How does a binder cover a greasy patch on a helix while also satisfying the backbone groups and charged side chains of the strand beside it? That is the problem posed by this site on a glutaredoxin from Lachnospiraceae, and the binder here is a nanobody.

Target sequence: MRVTLIGSHLCPDTVAAMNRLLAEGAEIEYKDILSCHRDLREYLNLRDNSPVFDEVRGTDRLGVPCFITEDGTVTLDIADVLGHR

Starting nanobody: EVQLQASGGGFVQPGGSLRLSCAASGYTSNFLLMGWFRQAPGKEREFVSAIDVRSGSITYYADSVKGRFTISRDNSKNTVYLQMNSLRAEDTATYYCAPHRVRYSGGPPPSYDYWGQGTQVTVSS

Predicted starting complex, target first:
């Protein structure tokens, strides 16, 4: 399975998600919002515009890890990534 | 070109320990993770462990090996290790070191699939 993982190496939940996806044999495109402005801008566009982030916007939560499945579905729940396969 | 050589396998009794080594060169700019995989006869190759090659401090493990196996890296020797303790019969497999298929944004997609010969670990009474 192929998935985009958006998060931060300083976020324990991102590290846990990476670990789980590795164990499932996923092909991972990892975007670290603290390592690269391009990744940060992509995340900010999602956080600003995606309905998935409705409960996140206006709070101090980041909404990471964030997953984009191969079909382009955005989710904050790793179960949605793993349950589809 | 990347050269990966896994070594340190052998025969061991259940409960025993082994330390695997992976000597590598040229991989730091193209890989995020270096890892260990294993394949038992009649089974698919499975993820065992990985370490972040830039930091050397973030590590990942399959559930079946957590608490028993420890991945580490010696920066001075460009070598990744897998310390395997409390070995079980289920750990019997050929172990391979390879870069994991994880790419960071803006990097080229992984264009190689390199597994080498591997090293045999046999855990048996």
């Amino acid at each position: 399975m192929r998935v985009t993982l958006i998060g931060s190496h300083l976020c324990p939940d991102t590290v846990a998600a990476m670990n789980r996806l590795l164990a499932e044999g996923a092909e991972i495109e990892y975007k670290d919002i603290l390592s690269c402005h391009r990744d940060l801008r992509e995340y900010l566009n999602l956080r600003d515009n995606s309905p998935v982030f409705d409960e996140v916007r206006g709070t101090d939560r980041l909404g990471v890890p964030c997953f984009i499945t191969e079909d382009g579905t955005v989710t904050l729940d790793i179960a949605d990534v793993l349950g589809h396969r | 070109e990347v050269q990966l050589q896994a070594s340190g396998g052998g025969f061991v009794q259940p409960g025993g320990s082994l330390r695997l080594s992976c000597a590598a060169s040229g991989y730091t700019s193209n890989f995020l993770l270096m890892g260990w995989f294993r394949q038992a006869p009649g089974k698919e190759r499975e993820f065992v462990s990985a370490i972040d090659v830039r930091s050397g401090s973030i590590t990942y493990y399959a559930d079946s090996v957590k608490g028993r196996f420890t991945i580490s890296r010696d920066n001075s020797k460009n070598t990744v290790y897998l310390q395997m303790n409390s070995l079980r019969a289920e750990d019997t497999a050929t172990y391979y070191c390879a870069p994991h298929r994880v790419r960071y944004s803006g990097g080229p997609p992984p264009s190689y699939d390199y597994w080498g010969q591997g090293t045999q670990v046999t855990v048996s009474s």

Residues are numbered sequentially along each chain, not by an antibody scheme. All structures and binding effects described here are inferred by computation, not observed.

At the start, binder Leu33, Phe47, Ile58, Tyr60, His100 and Val102 cover a target helix bearing Val15, Met18, Asn19, Leu22 and Ala23. The binder's CDR3 loop runs along the target strand from Glu27 to Lys31, pairing backbone with backbone. Each variant mutates the parent sequence, meaning the best binder so far.

## Variant 1: Tyr104Leu

Problem: Binder Tyr104, in CDR3, only grazes target Tyr30. What consequence does Tyr104Leu have for binding?

Solution: Essentially none is predicted, and the parent sequence stays. Leucine brushes the same residue, which suggests that the aromatic ring adds little.

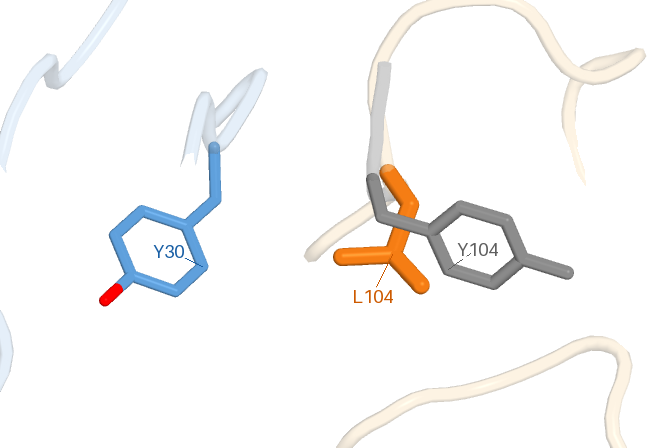
Tyr104Leu beside target Tyr30, with the old side chain in gray, the new one in orange and the target in blue. Dashes in these pictures mark polar contacts in a single prediction; the text follows the consensus of the predictions, so the two can differ.

## Variant 2: Tyr104Trp

Problem: Tyr104Trp puts a larger ring at that same glancing contact with target Tyr30. What is the expected outcome relative to the parent sequence?

Solution: Binding is likely comparable, and the mutation is not kept. Tryptophan gains no closer contact, so this position appears tolerant but peripheral.

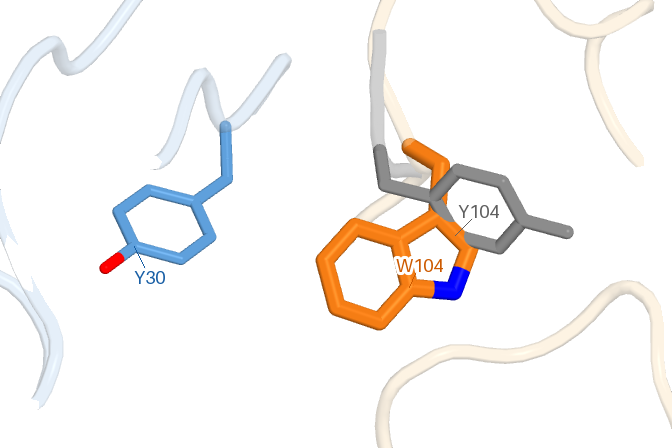
Tyr104Trp beside target Tyr30.

## Variant 3: Ala50Val

Problem: Binder Ala50, in CDR2, has no lasting contact with the target. What does Ala50Val do to affinity?

Solution: It lowers predicted affinity sharply, and the binder can no longer be placed reliably. No lost contact at this position explains that; the branched valine may crowd neighbouring binder residues that do touch the target.

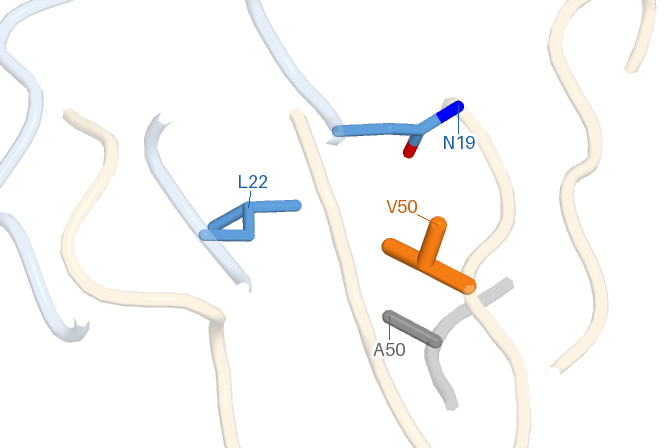
Ala50Val with target Asn19 and Leu22.

## Variant 4: Leu33Gln

Problem: Binder Leu33, in CDR1, rests against target Leu22. Is Leu33Gln worth making?

Solution: Probably not; binding is predicted to fall steeply. No dependable binding mode emerges. Glutamine is close to leucine in size, but its amide would probably give up water without finding a hydrogen-bond partner on this nonpolar patch.

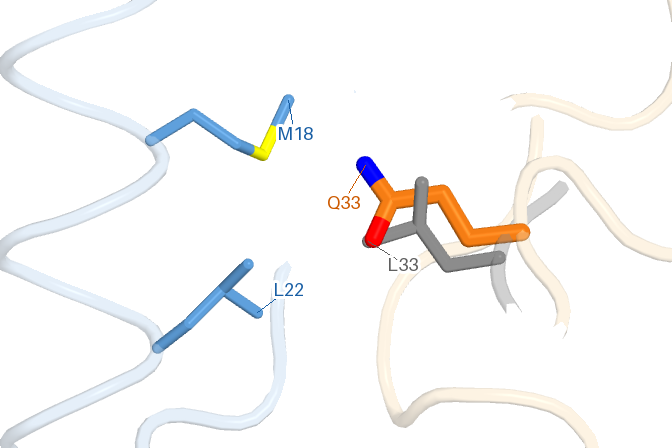
Leu33Gln with target Met18 and Leu22.

## Variant 5: Leu33Ile/Val102Trp/Gly106Tyr

Problem: Binder Leu33 touches target Leu22. In CDR3, Val102 sits against target Met18 and Ile28, and Gly106 skims target Arg38. What consequence does Leu33Ile/Val102Trp/Gly106Tyr have for binding?

Solution: Predicted binding becomes much weaker, with no trustworthy arrangement of the complex. Large rings in place of small residues could obstruct the approach of CDR3, but this variant alone cannot assign blame.

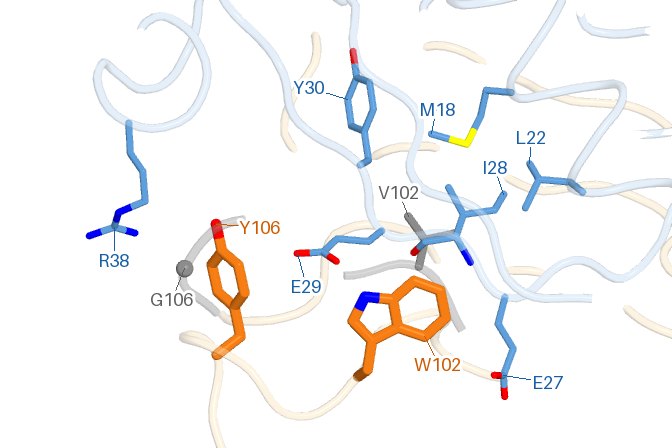
Val102Trp and Gly106Tyr, overlaid on the parent's pose, with target residues including Met18, Ile28 and Arg38.

## Variant 6: Gly107Gln

Problem: Binder Gly107, in CDR3, makes no persistent target contact. How is Gly107Gln expected to compare with the parent sequence?

Solution: Binding is likely improved, and this variant becomes the parent sequence. Glutamine makes no persistent contact either, and binder Ser105 loses its backbone hydrogen bond to target Tyr30, so the contacts do not explain the gain. Glycine is unusually flexible, and replacing it may restrict the loop to more useful shapes.

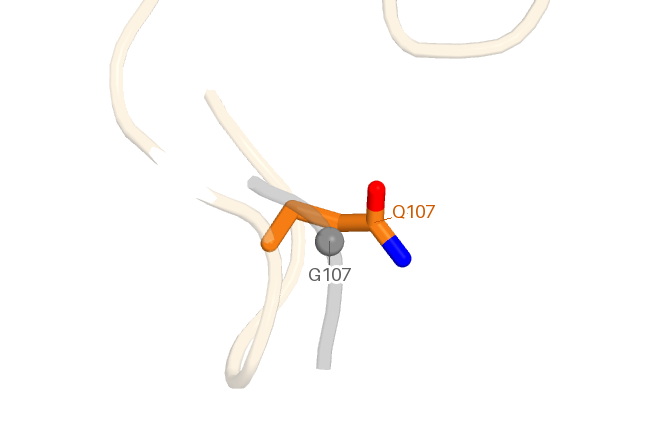
Gly107Gln, with no target residue near enough to draw.

## Variant 7: Arg101Phe/Tyr104Phe/Ser105Tyr

Problem: Binder Arg101 lies against target Glu27 and pairs with the backbone of target Ile28. Binder Tyr104 grazes target Glu29 and Tyr30, while binder Ser105 touches target Glu29 and Lys31, hydrogen-bonding to the former. What does Arg101Phe/Tyr104Phe/Ser105Tyr do to affinity?

Solution: It lowers predicted affinity and is set aside. Neither phenylalanine holds a target contact, and Tyr105 only leans on target Glu29. Aromatic rings seem a poor exchange for polar groups along this charged strand, though the individual effects cannot be separated.

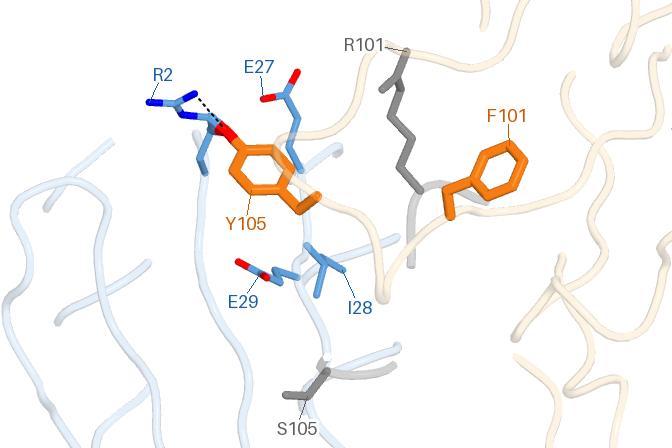
Ser105Tyr and Arg101Phe, with the old binder overlaid on the new pose, near target Arg2, Glu27, Ile28 and Glu29.

## Variant 8: Gly56Pro/His100Leu/Tyr104Leu

Problem: Binder Gly56, in CDR2, has no stable target contact. In CDR3, His100 presses on target Leu22, and Tyr104 brushes target Glu29 and Tyr30. Is Gly56Pro/His100Leu/Tyr104Leu worth making?

Solution: Probably, yes. A gain in binding is predicted, and all three mutations enter the parent sequence. Pro56 still has no stable contact, Leu100 meets target Leu22, and Leu104 grazes target Tyr30. Binder Arg103 gains packing against target Glu29, and binder Ser105 gains hydrogen bonds to target Lys31 and the Tyr30 backbone. A better nonpolar match at position 100 is plausible, as is stiffening by proline, but neither is isolated here.

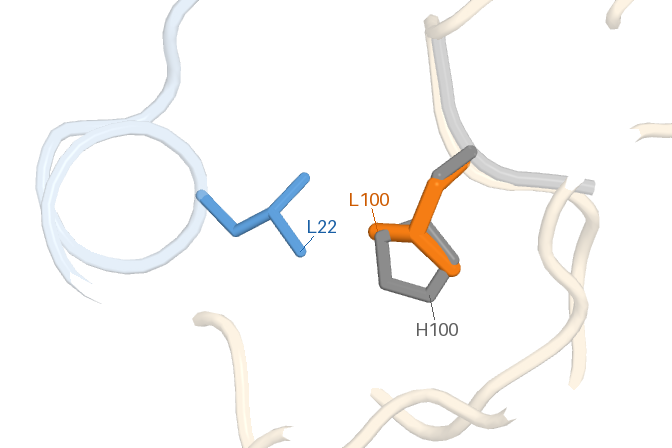
His100Leu beside target Leu22.

## Variant 9: Leu33Ile

Problem: Binder Leu33 still rests on target Leu22. What consequence does Leu33Ile alone have for binding?

Solution: Predicted binding becomes stronger, and the mutation joins the parent sequence. Isoleucine reaches target Met18 as well as Leu22, although binder Ser105 loses its packing on target Glu29 and Lys31 and its backbone bond to target Tyr30. Moving the branch point probably fits the helix better while keeping the contact nonpolar.

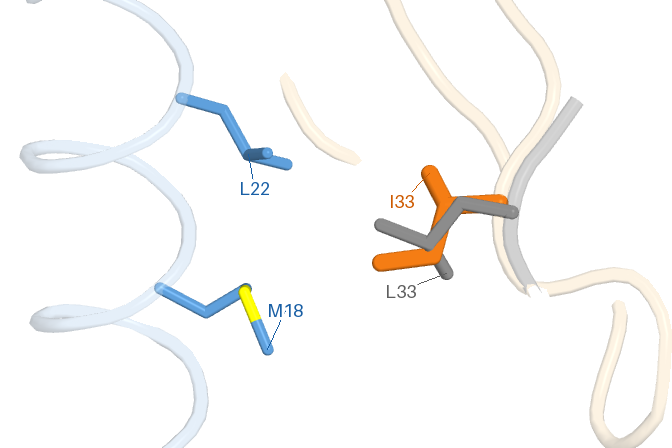
Leu33Ile with target Met18 and Leu22.

## Variant 10: Ile58Glu

Problem: Binder Ile58, in CDR2, lies against target His9 and Val15. What outcome is expected for Ile58Glu relative to the parent sequence?

Solution: Binding is likely to be severely impaired, and the binder's position becomes uncertain. Burying a carboxylate against valine is probably costly, and the nearby histidine apparently does not compensate.

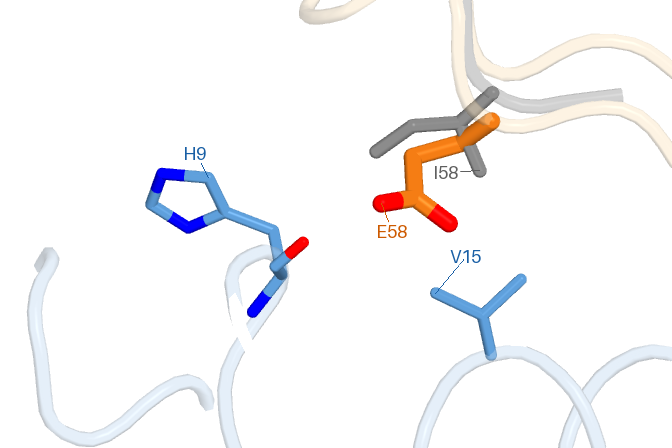
Ile58Glu, overlaid on the parent's pose, with target His9 and Val15.

## Variant 11: Ile58Tyr

Problem: Ile58Tyr offers an uncharged ring where the binder's isoleucine meets target His9 and Val15. What does it do to affinity?

Solution: It lowers predicted affinity greatly, leaving no convincing model of the complex. Taken with the glutamate result, this suggests that the position needs a side chain both compact and nonpolar.

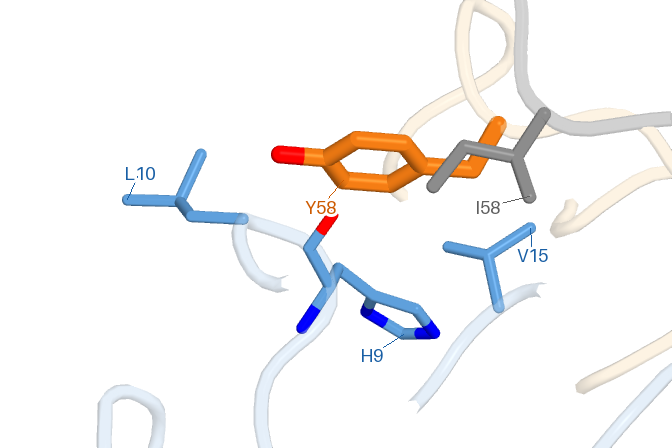
Ile58Tyr with target His9, Leu10 and Val15.

## Variant 12: Val102Trp

Problem: Binder Val102 touches Met18 on the target's helix and Ile28 on its strand. Is Val102Trp worth making by itself?

Solution: Probably not; a large loss of binding is predicted, with no reliable placement. Tryptophan likely cannot fit where helix meets strand without displacing the paired CDR3 backbone. This mutation could be enough to account for variant 5.

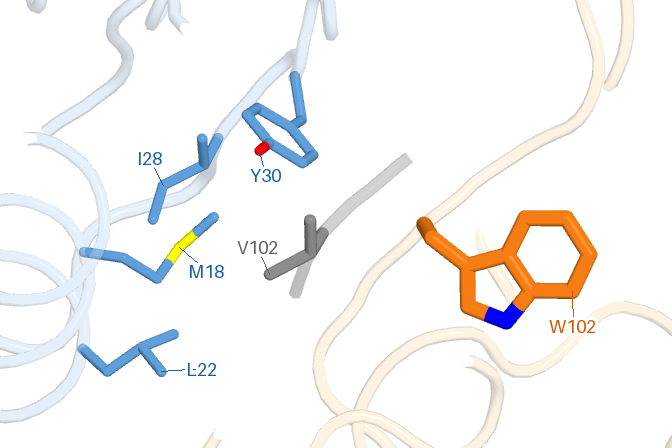
Val102Trp, overlaid on the parent's pose, with target Met18, Leu22, Ile28 and Tyr30.

## Variant 13: Leu100His

Problem: Binder Leu100 sits against target Leu22. What consequence does Leu100His, a return to the starting residue, have for binding?

Solution: Predicted binding becomes much weaker. Histidine still touches target Leu22, but binder Ile33 loses target Met18. This isolates one mutation from variant 8 and shows that leucine matters in the present parent sequence, probably by completing a nonpolar cluster that the more polar histidine disturbs.

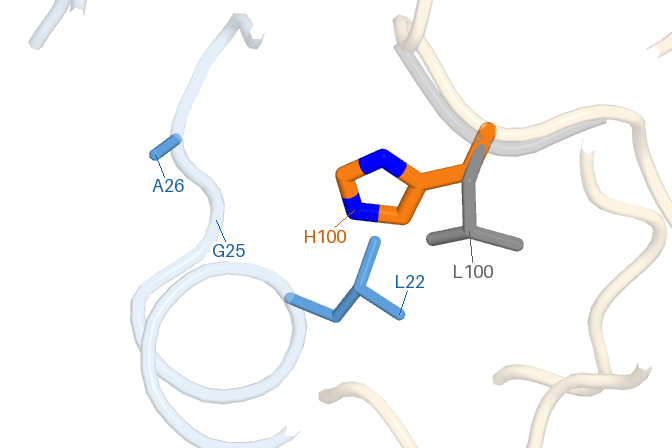
Leu100His with target Leu22, Gly25 and Ala26.

## Variant 14: Arg103Tyr/Ser105Lys/Tyr112Arg

Problem: Binder Arg103 pairs with the backbone of target Ile28 and Tyr30 and forms a salt bridge with target Glu29. Binder Ser105 hydrogen-bonds to target Glu29, Lys31 and Arg38, while Tyr112, also in CDR3, has no regular contact. How is Arg103Tyr/Ser105Lys/Tyr112Arg expected to compare with the parent sequence?

Solution: Binding is likely far poorer, and no clear binding mode remains. Removing the salt bridge could hurt, as could placing lysine near the target's positive charges, but the causes are entangled.

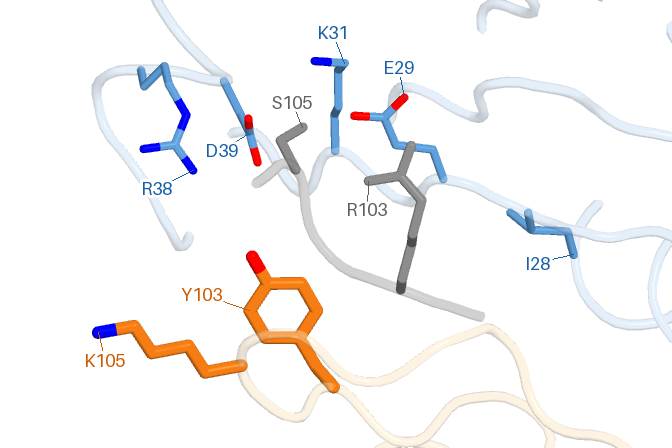
Arg103Tyr and Ser105Lys, overlaid on the parent's pose, with target Ile28, Glu29, Lys31, Arg38 and Asp39.

## Variant 15: Gln107Gly

Problem: Binder Gln107 has no sustained contact with the target. What does the reversion Gln107Gly do to affinity?

Solution: It lowers predicted affinity sharply. Glycine likewise holds no contact, but binder Ile33 loses target Leu22 while binder Leu32 picks up target Tyr30. As in variant 6, the effect appears indirect, perhaps through loop flexibility that alters how the binder sits.

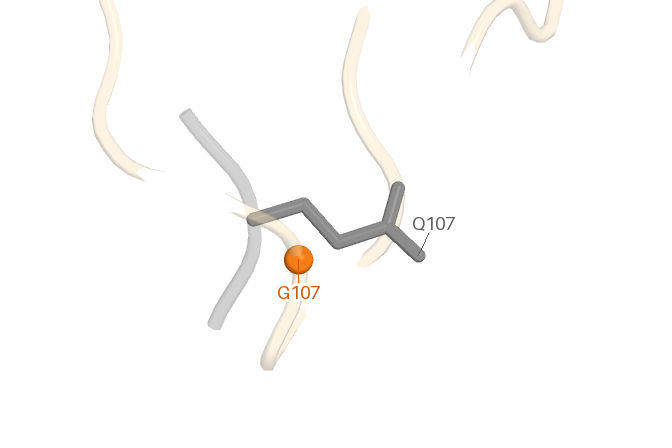
Gln107Gly, with no target residue within drawing range.

## Variant 16: Val102His

Problem: Val102His places a ring smaller than tryptophan's where the binder's valine meets target Met18 and Ile28. Is it worth making?

Solution: Probably not; binding is predicted to drop a long way, and the complex is poorly defined. Histidine is both larger and more polar than valine, and either property may be unwelcome between these nonpolar side chains.

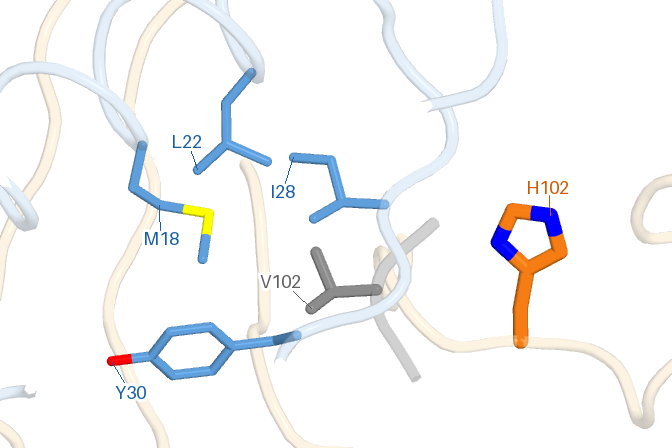
Val102His, overlaid on the parent's pose, with target Met18, Leu22, Ile28 and Tyr30.

## Variant 17: Val102Ile

Problem: Val102Ile adds a single carbon to the binder side chain touching target Met18 and Ile28. What consequence does it have for binding?

Solution: Predicted binding becomes much weaker, again without a reliable placement. Isoleucine keeps valine's branching and nonpolar character, so a tight limit on size is the simplest inference that fits all three replacements.

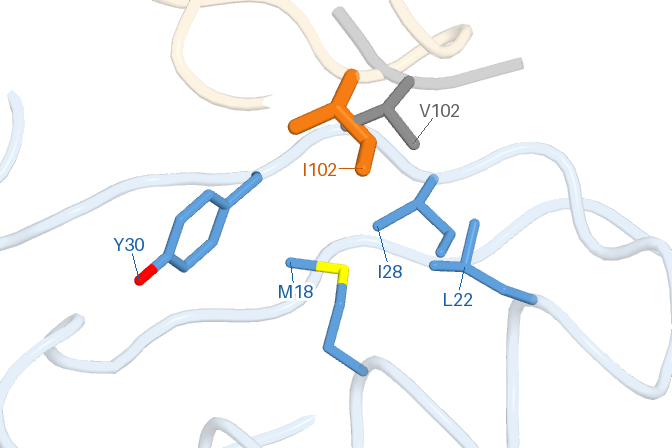
Val102Ile with target Met18, Leu22, Ile28 and Tyr30.

## What this target wants

The best design is variant 9, which carries Leu33Ile/Gly56Pro/His100Leu/Tyr104Leu/Gly107Gln. Its interface is modelled with confidence, and it is predicted to bind far better than the starting nanobody.

Final sequence: EVQLQASGGGFVQPGGSLRLSCAASGYTSNFLIMGWFRQAPGKEREFVSAIDVRSPSITYYADSVKGRFTISRDNSKNTVYLQMNSLRAEDTATYYCAPLRVRLSGQPPPSYDYWGQGTQVTVSS

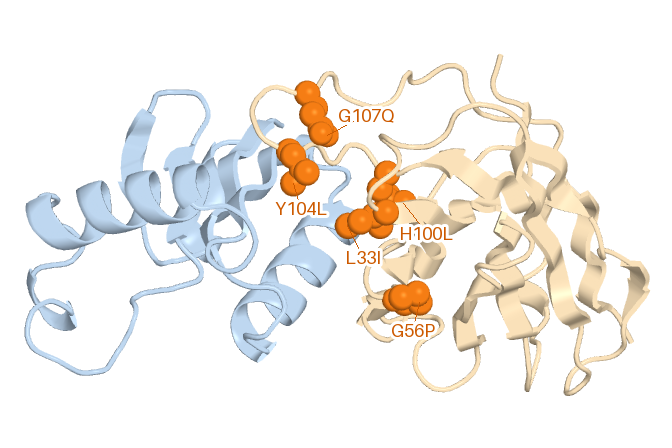
The final complex, with the target in pale blue, the binder in pale orange and side chains that differ from the start as orange spheres.

On the helix, the predictions favor closely fitted aliphatic side chains: binder Ile33 on target Met18 and Leu22, binder Leu100 on target Leu22, and binder Ile58 on target Val15 and nearby His9. Between target Met18 and Ile28, they favor valine at binder position 102 over every larger residue tried. The binder's framework residues Phe47 and Tyr60 also cover the helix, and its Tyr61 makes a backbone hydrogen bond to target Asn19, though these positions are untested.

Along the strand, the predictions favor keeping the backbone pairing of binder Arg101 and Arg103, the latter's salt bridge to target Glu29, and a small polar residue at binder position 105, although this evidence comes from combined mutations. Binder position 104 accepts tyrosine, leucine or tryptophan, while position 107 does better with glutamine than glycine despite lacking a lasting contact.

In the binder, the predictions argue against polar or charged residues on the nonpolar patch, and against extra bulk at positions 50, 58 and 102, where even a conservative-looking change can be costly.